# Designing a nanobody against acylphosphatase

Target, acylphosphatase: MEKAWAHLFIKGRVQGVFFRAFTRNVAVKLGLNGWVKNLYDGSVEAVFEGDKELIGQAIEHCRMGPPGAYVDDIEVTWEGYSGRERGFEVRY

Starting nanobody, numbered sequentially: QVQLQESGGGSVQAGGSLKLSCAASGRTFRIYSFGWFRQAPGQDREFVATIGSSDYINYADSVKGRFTISRDNAKNTGYLQMNSLKPEDTAVYYCAAEVKEEGLPGDNTDYWGQGTQVTVSS

This is the structural model for those sequences.
């Protein structure tokens, strides 16, 4: 299986809706490493590392978002797997 | 350094009502949003309701029309009014809040309460 690292910037009404908790739950269920945090501009930043196909599924879950979220856009940058991420954490 | 404390849990018969409270305490902070989540034994924690700073409210489909989320900003307290309770509502209910602490750089921090048991018997 191909592994990857993906860096996301999630734009929209994505703060104040527990988006970070939602993202961690998705990542844990899919067995992905990485992190998620809120940015000062109102967006959410996330990294997923692991199976490339499962990262794709995680991105689609983020497009739906948790109840109350409205996702306008997700900017995705793909890189090769390096194993630098350990577990999945919410960063502040 | 914010702490959330749930209260108001307990046992009721099916069809009954309970009102949960979530009191936030700590040094200077603002509550951006409150959320209620629940976890039954052997299951994942599930979303119940959220209320944001701009009156944005969301409910899980399974509780719509029966539960009402609200907040009192002066008291830094969130509430969950639970009516028409069913045995399937039995769970530990957790309060969550997204909080901005004054004087600290960075974004809102997620805080979670310890949970309060709700048991609904038939």
């Amino acid at each position: 299986m191909e592994k990857a690292w993906a860096h996301l910037f999630i734009k929209g009404r994505v703060q104040g809706v527990f988006f970070r908790a939602f993202t961690r739950n998705v990542a844990v269920k899919l067995g992905l490493n990485g992190w998620v945090k809120n940015l000062y501009d109102g967006s959410v930043e996330a990294v997923f590392e692991g199976d490339k196909e499962l990262i794709g599924q995680a991105i689609e879950h983020c497009r739906m978002g948790p109840p109350g979220a409205y996702v306008d856009d997700i900017e995705v940058t793909w890189e090769g797997y390096s194993g630098r991420e350990r577990g999945f954490e919410v960063r502040y | 350094q914010v702490q959330l404390q749930e209260s108001g849990g307990g046992s009721v018969q099916a069809g009954g009502s309970l009102k949960l409270s979530c009191a936030a305490s700590g040094r200077t902070f603002r509550i951006y949003s409150f959320g209620w989540f629940r976890q039954a034994p052997g299951q994942d924690r599930e979303f119940v309701a959220t209320i944001g700073s701009s009156d944005y409210i969301n409910y899980a489909d399974s509780v719509k029309g029966r539960f009402t989320i609200s907040r009192d900003n002066a008291k830094n307290t969130g509430y969950l009014q639970m009516n028409s309770l069913k045995p399937e509502d039995t769970a530990v209910y957790y309060c969550a809040a997204e909080v901005k602490e004054e004087g600290l750089p960075g974004d809102n921090t997620d805080y979670w309460g310890q949970g309060t048991q709700v048991t609904v018997s038939s």

Every structure and outcome here is a computer prediction, with no laboratory measurement of binding.

## 1. R30Y, E98D, N108D, D110E

The binder's Glu98 and Asp110 form salt bridges with target Arg20, which Asn108 hydrogen-bonds through its backbone. Glu98 also grips target Gly16 to Phe18, Asp110 touches target Tyr92, and Arg30 has no stable partner. What do these replacements do?

Result: The variant falls far behind in the prediction, with no reliable binding pose. Changing the reach of both acids may disrupt their hold on Arg20.

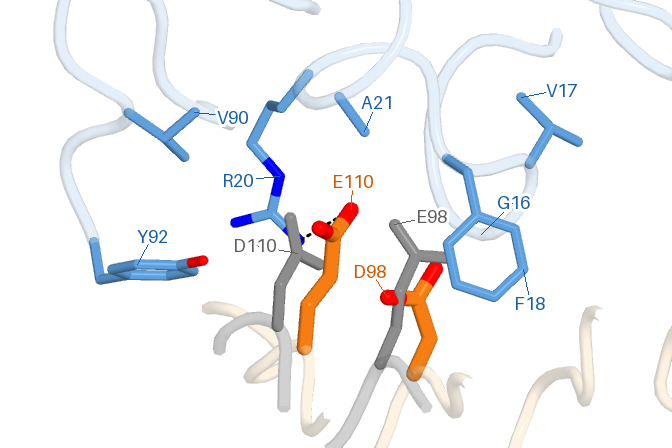
E98D and D110E near target Phe18, Arg20 and Tyr92, with old side chains gray, new ones orange and target residues blue. Here and below, any dashes link polar atoms that lie close in one sampled model; the discussion ignores those that don't recur across predictions.

## 2. Y32S, A96W, D107L, D110I

Binder Tyr32, Ala96 and Asp107 touch target Gly16, Phe18 and Asn38 respectively, while Asp110 pairs with target Arg20. How does a more hydrophobic CDR3 loop fare?

Result: It ranks far worse and cannot be placed confidently. Isoleucine cannot form a salt bridge, and tryptophan may crowd Phe18.

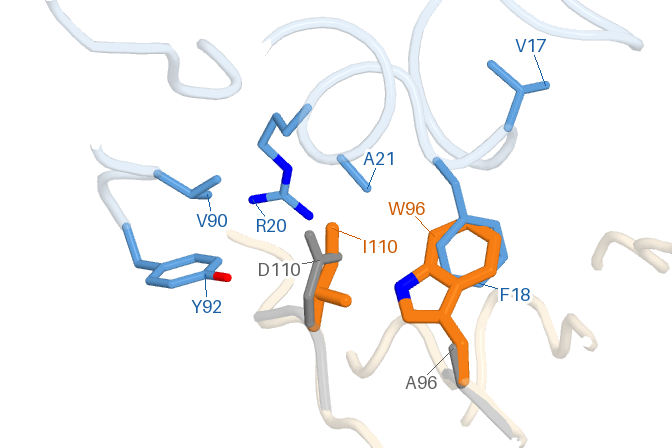
D110I and A96W overlaid on the earlier pose, near target Phe18 and Arg20.

## 3. Y56R, N108D

Binder Tyr56 hydrogen-bonds to target Arg13 and rests against it and Gly68. Binder Asn108 has its backbone bond to target Arg20. What follows from adding two charges?

Result: The variant comes out ahead in the prediction and becomes the working design. Asp108 keeps the backbone bond, adds a salt bridge to Arg20 and hydrogen-bonds to target Asn38. That plausibly outweighs placing Arg56 against the similarly charged Arg13. At target Gly16, binder Ser33 gains a backbone bond as Tyr32 lets go.

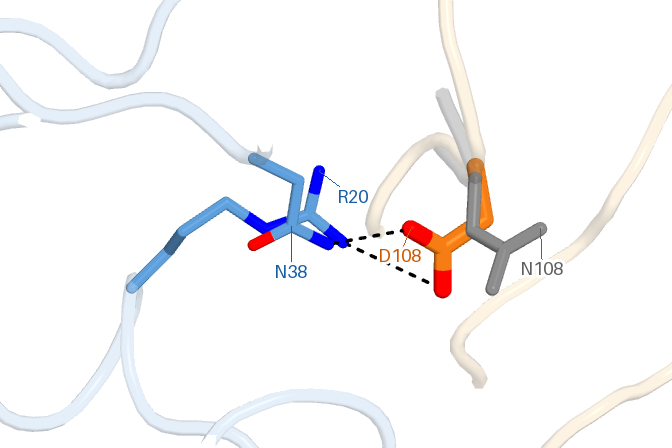
N108D with target Arg20 and Asn38.

## 4. P105E, T109I

Binder Pro105 grazes target Tyr40, and Thr109 lies against target Tyr92. Does this pair matter?

Result: The ranking is essentially unchanged, and neither replacement is kept. Ile109 makes the same Tyr92 contact, while Glu105 finds no partner.

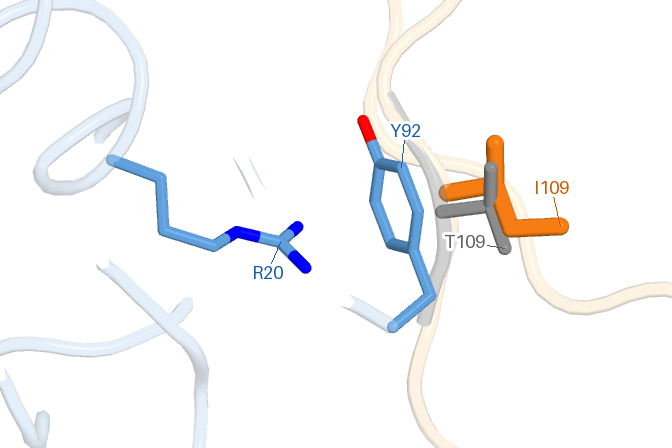
T109I with target Arg20 and Tyr92.

## 5. R56G, D107G

Binder Arg56 leans on target Arg13, and Asp107 now only brushes target Gln15 and Asn38 to Tyr40. What if both side chains go?

Result: The variant ranks about level, so the working design stands. Gly56 loses contact and Gly107 just skims Tyr40, suggesting neither side chain contributes much on balance here.

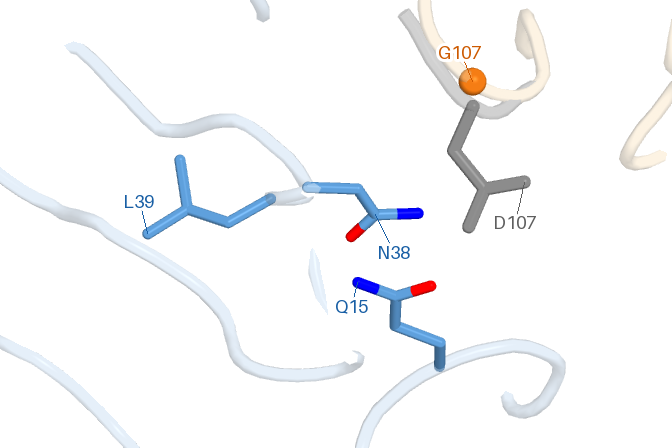
D107G with target Gln15, Asn38 and Leu39.

## 6. Y32L, T109V, D110S

Binder Tyr32 now has no lasting contact. Thr109 and Asp110 touch target Tyr92, and Asp110 pairs with target Arg20. What is the effect?

Result: This is expected to be a much weaker binder. Leu32 stays free and Val109 still meets Tyr92, but Ser110 holds only a hydrogen bond to Arg20, and binder Glu98's contacts shift. The lost charge pair is a likely cause.

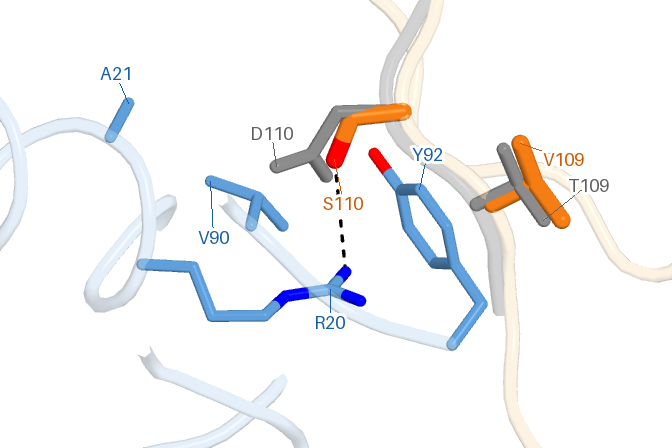
D110S and T109V with target Arg20 and Tyr92.

## 7. G52L, R56S, D107G, T109I

Binder Gly52 scarcely reaches target Gly16, and Asp107 is similarly peripheral. Arg56 and Thr109 rest on target Arg13 and Tyr92 respectively. Where does this combination land?

Result: It ranks better, and all four replacements enter the working design. Leu52 packs against target Val17, Ile109 retains Tyr92, and Ser56 and Gly107 lose contact. Binder Trp112 gains target Ala21, while binder Asp44 loses its salt bridge to target Lys29. Since steps 4 and 5 changed the other positions to little effect, Leu52's hydrophobic contact is the likeliest contributor.

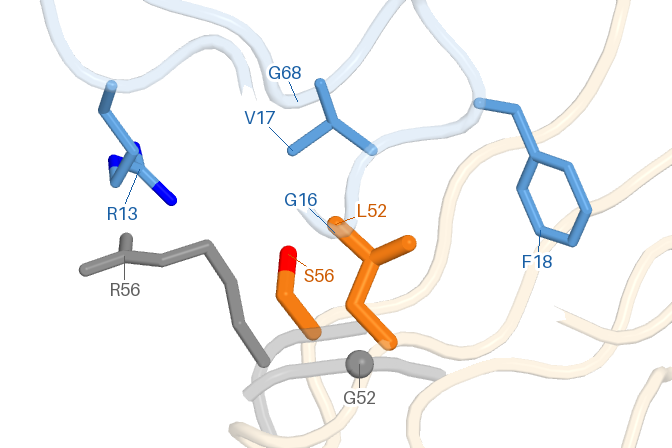
G52L and R56S near target Arg13, Gly16 and Val17.

## 8. S33D, G106L, I109V, D110Y

Binder Ser33 bonds to target Gly16's backbone and touches Phe18, and Gly106's backbone bonds to target Tyr40. Ile109 and Asp110 hold target Tyr92, with Asp110 also engaging Arg20. How does the prediction respond?

Result: The variant drops far behind, with no dependable pose. Losing the acid at 110 and putting a charge beside Phe18 could both be costly.

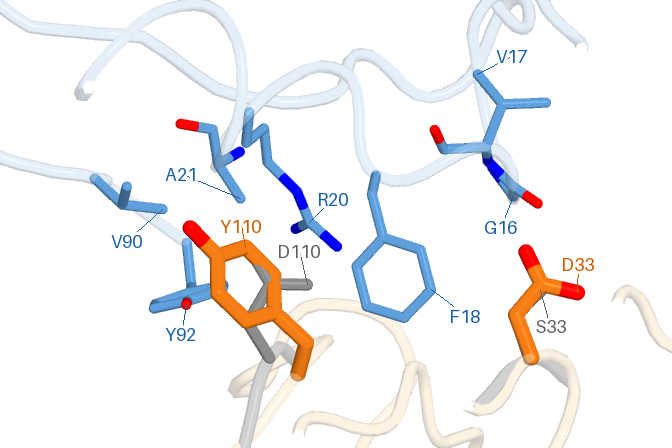
D110Y and S33D superimposed on the earlier pose, near target Gly16, Phe18 and Arg20.

## 9. A96G, G106N, D108Y, D110N

Binder Ala96 touches target Phe18, Gly106 bonds to target Tyr40, and both aspartates pair with target Arg20. What happens with neutral residues throughout?

Result: These replacements are predicted to diminish binding sharply. Tyr108 finds target Gln15 and Gly16, but both salt bridges vanish, as does the Tyr40 bond, and Gly96 hardly reaches Phe18. The new packing apparently cannot compensate.

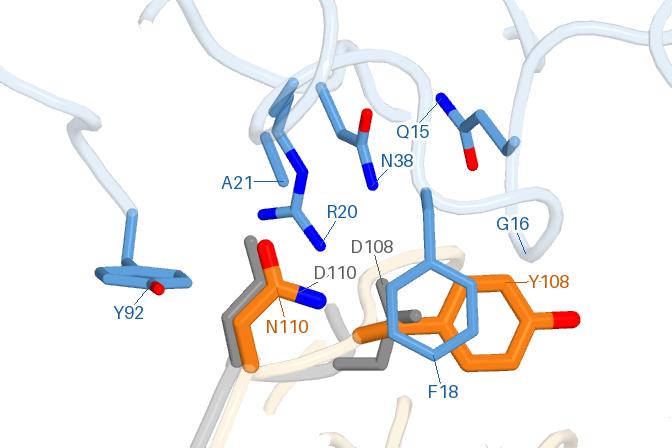
D108Y and D110N near target Gln15, Gly16, Arg20 and Tyr92.

## 10. D55G, I109V, D110E

Binder Asp55 has no regular partner, Ile109 touches target Tyr92, and Asp110 pairs with target Arg20. Is a longer acid at 110 equivalent?

Result: The variant ranks worse. Gly55 remains free and Val109 keeps Tyr92, but Glu110 lies against target Phe18 without the salt bridge. Reach seems to matter as well as charge.

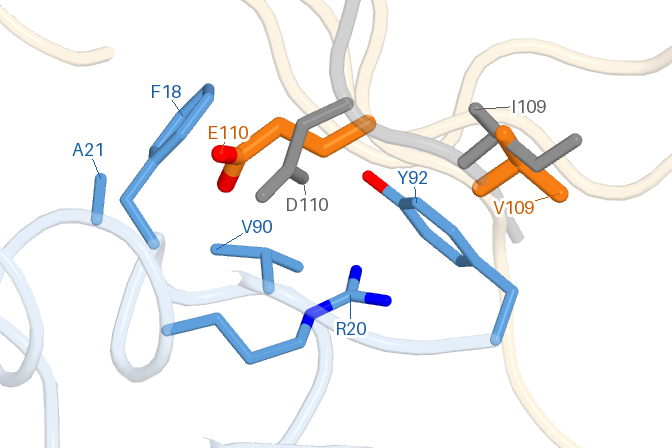
D110E and I109V with target Phe18, Arg20 and Tyr92.

## 11. F34L, G35L, G106E, I109L

Binder Phe34 and Gly35 lightly touch target Phe18, while Gly106 and Ile109 contact target Tyr40 and Tyr92 respectively. What comes of these changes?

Result: The variant ranks much worse, and its pose is uncertain. Side chains at the two glycines might crowd the interface or distort the binder, but no contacts are available to confirm this.

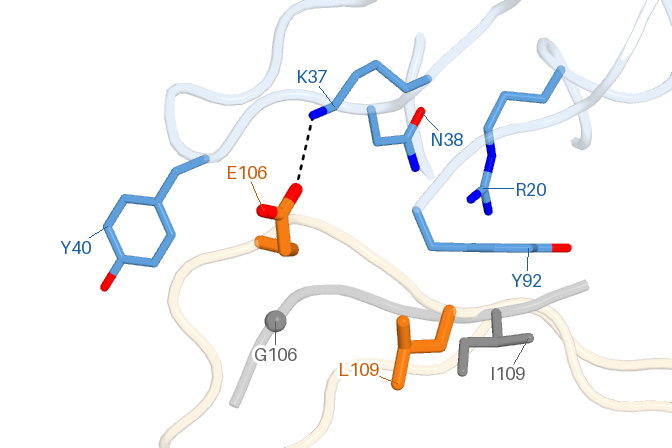
I109L and G106E near target Tyr40 and Tyr92.

## 12. N58Y, E101R

Binder Asn58 sits against target Pro67, and Glu101 makes no sustained contact. What do an added ring and a reversed charge bring?

Result: The prediction hardly moves, and neither is adopted. Tyr58 covers target Gly68 as well as Pro67, while Arg101 stays free. The wider contact yields no evident gain in this pairing.

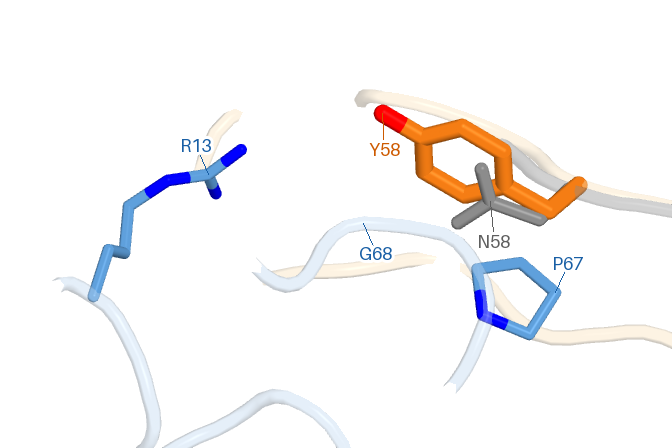
N58Y with target Pro67 and Gly68.

## 13. L52F, A96D, D108Y, I109T

Binder Leu52, Ala96 and Ile109 touch target Val17, Phe18 and Tyr92 respectively. Binder Asp108 bonds to target Arg20 and Asn38. How does this set compare?

Result: A far weaker binder is expected, and no convincing pose emerges. Asp96 would put a charge against Phe18's nonpolar ring and Tyr108 forfeits a salt bridge, so either could be responsible.

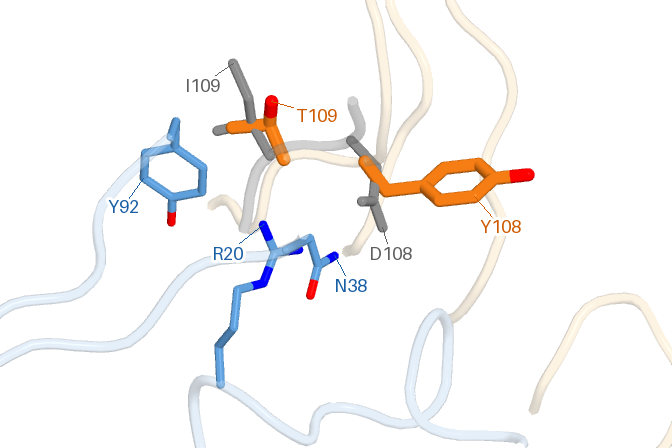
D108Y and I109T overlaid on the earlier pose, near target Arg20, Asn38 and Tyr92.

## 14. G35N, N58R

Binder Gly35 just reaches target Phe18, and Asn58 contacts target Pro67. How do larger polar residues do?

Result: They come out far behind in the prediction, without a trustworthy pose. As in step 11, position 35 may lack room for a side chain, though Arg58 could equally be at fault.

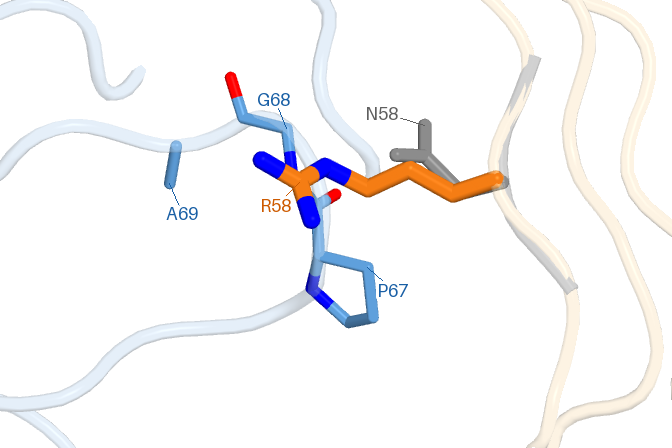
N58R superimposed on the earlier pose, near target Pro67, Gly68 and Ala69.

## 15. I109V, D110E

Binder Ile109 rests on target Tyr92, and Asp110 pairs with target Arg20. What do these replacements do without D55G?

Result: The pair ranks worse, so step 10's decline does not require D55G. Val109 still touches Tyr92, while Glu110 meets target Ala21 and again misses the salt bridge, the more probable cause.

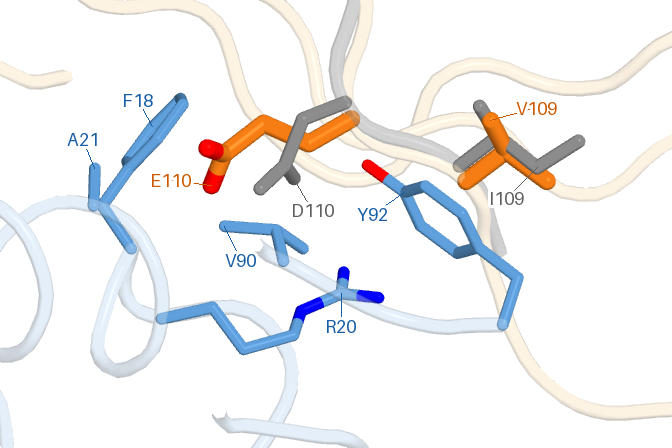
D110E and I109V with target Arg20, Ala21 and Tyr92.

## 16. S54E, S56R, N58Y

Binder Ser54 and Ser56 have no consistent partners, and Asn58 touches target Pro67. What does enlarging all three do?

Result: The trio is predicted to boost binding and joins the working design. Tyr58 spans target Pro67 and Gly68, and Arg56 bonds to Gly68's backbone while lying against target Arg13. Glu54 grazes Arg13, perhaps easing the repulsion between arginines, and binder Leu52 now reaches target Phe18. Tyr58 and Arg56 showed no clear benefit earlier, so the combination may be what counts.

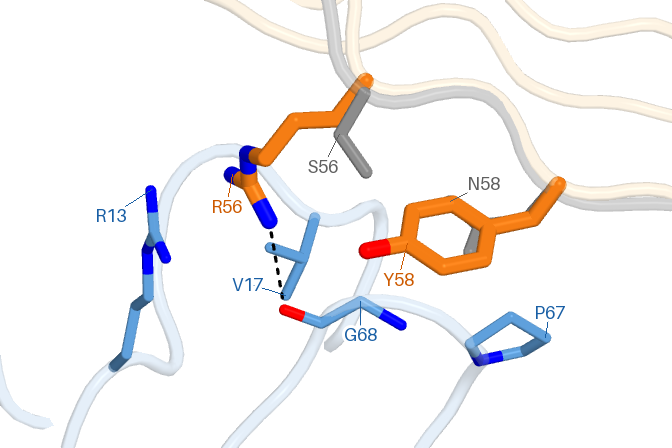
N58Y and S56R near target Arg13, Pro67 and Gly68.

## 17. S33T, D110V

Binder Ser33 contacts target Gly16 and Phe18, and Asp110 bonds to target Arg20 and Tyr92. How do these branched side chains fare?

Result: The variant ranks far worse. Thr33 preserves serine's contacts, but Val110 trades the salt bridge for packing on Phe18, probably a poor exchange. Despite some new contacts elsewhere, binder Leu52 also loses its packing and Arg56 its hydrogen bond.

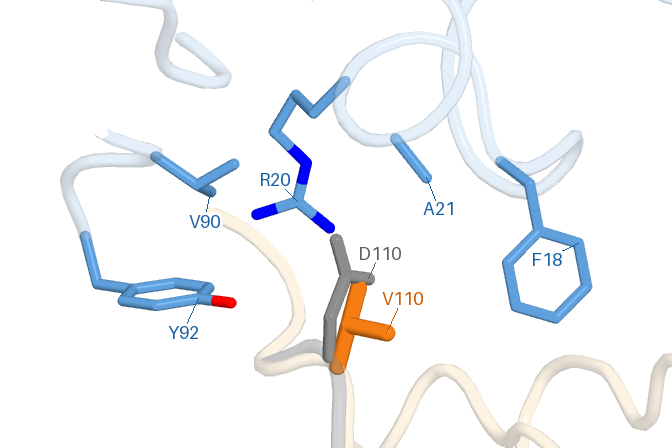
D110V with target Phe18, Arg20 and Tyr92.

## 18. R56S, I57T, D108S, I109V

Binder Arg56 contacts target Arg13 and Gly68, Ile57 is free, Asp108 bonds to target Arg20 and Asn38, and Ile109 touches target Tyr92. What if all four shrink?

Result: The variant is expected to bind much more weakly. Ser108 still hydrogen-bonds to Arg20 and Asn38 but lacks the salt bridge. Ser56 disengages, and binder Leu52 slips off target Phe18. These losses may add up.

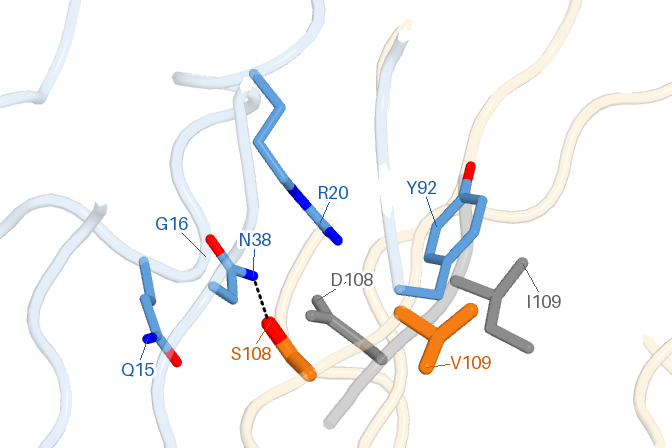
D108S and I109V near target Arg20, Asn38 and Tyr92.

## What this target wants from a binder

The best design comes from step 16: QVQLQESGGGSVQAGGSLKLSCAASGRTFRIYSFGWFRQAPGQDREFVATILSEDRIYYADSVKGRFTISRDNAKNTGYLQMNSLKPEDTAVYYCAAEVKEEGLPGGDIDYWGQGTQVTVSS

It carries G52L, S54E, Y56R, N58Y, D107G, N108D and T109I, ranks far better than the start and has a confidently predicted interface.

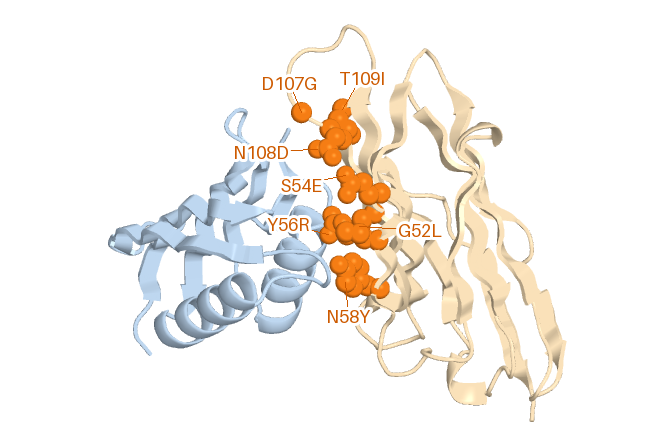
The final complex, target pale blue and binder pale orange, with side chains that differ from the start as orange spheres.

The predictions favor surrounding target Arg20 with acids: binder Glu98, Asp108 and Asp110. Every variant replacing Asp110 ranks worse, even with glutamate, though other replacements always accompany it.

They also favor snug, uncharged packing around target Val17 and Phe18, supplied by binder Ser33, Phe37, Thr50, Leu52 and Ala96. Binder Phe47 and Tyr58 cover target Pro67, and Arg56, alongside Glu54, reaches target Gly68's backbone. Binder Ile109 and Trp112 offer nonpolar surfaces to target Tyr92 and Ala21 respectively, while position 107 needs no side chain.

The predictions argue against giving up any Arg20 salt bridge for extra packing. More tentatively, since these changes come only in groups, they disfavor replacing binder Gly35, Ala96 or Gly106.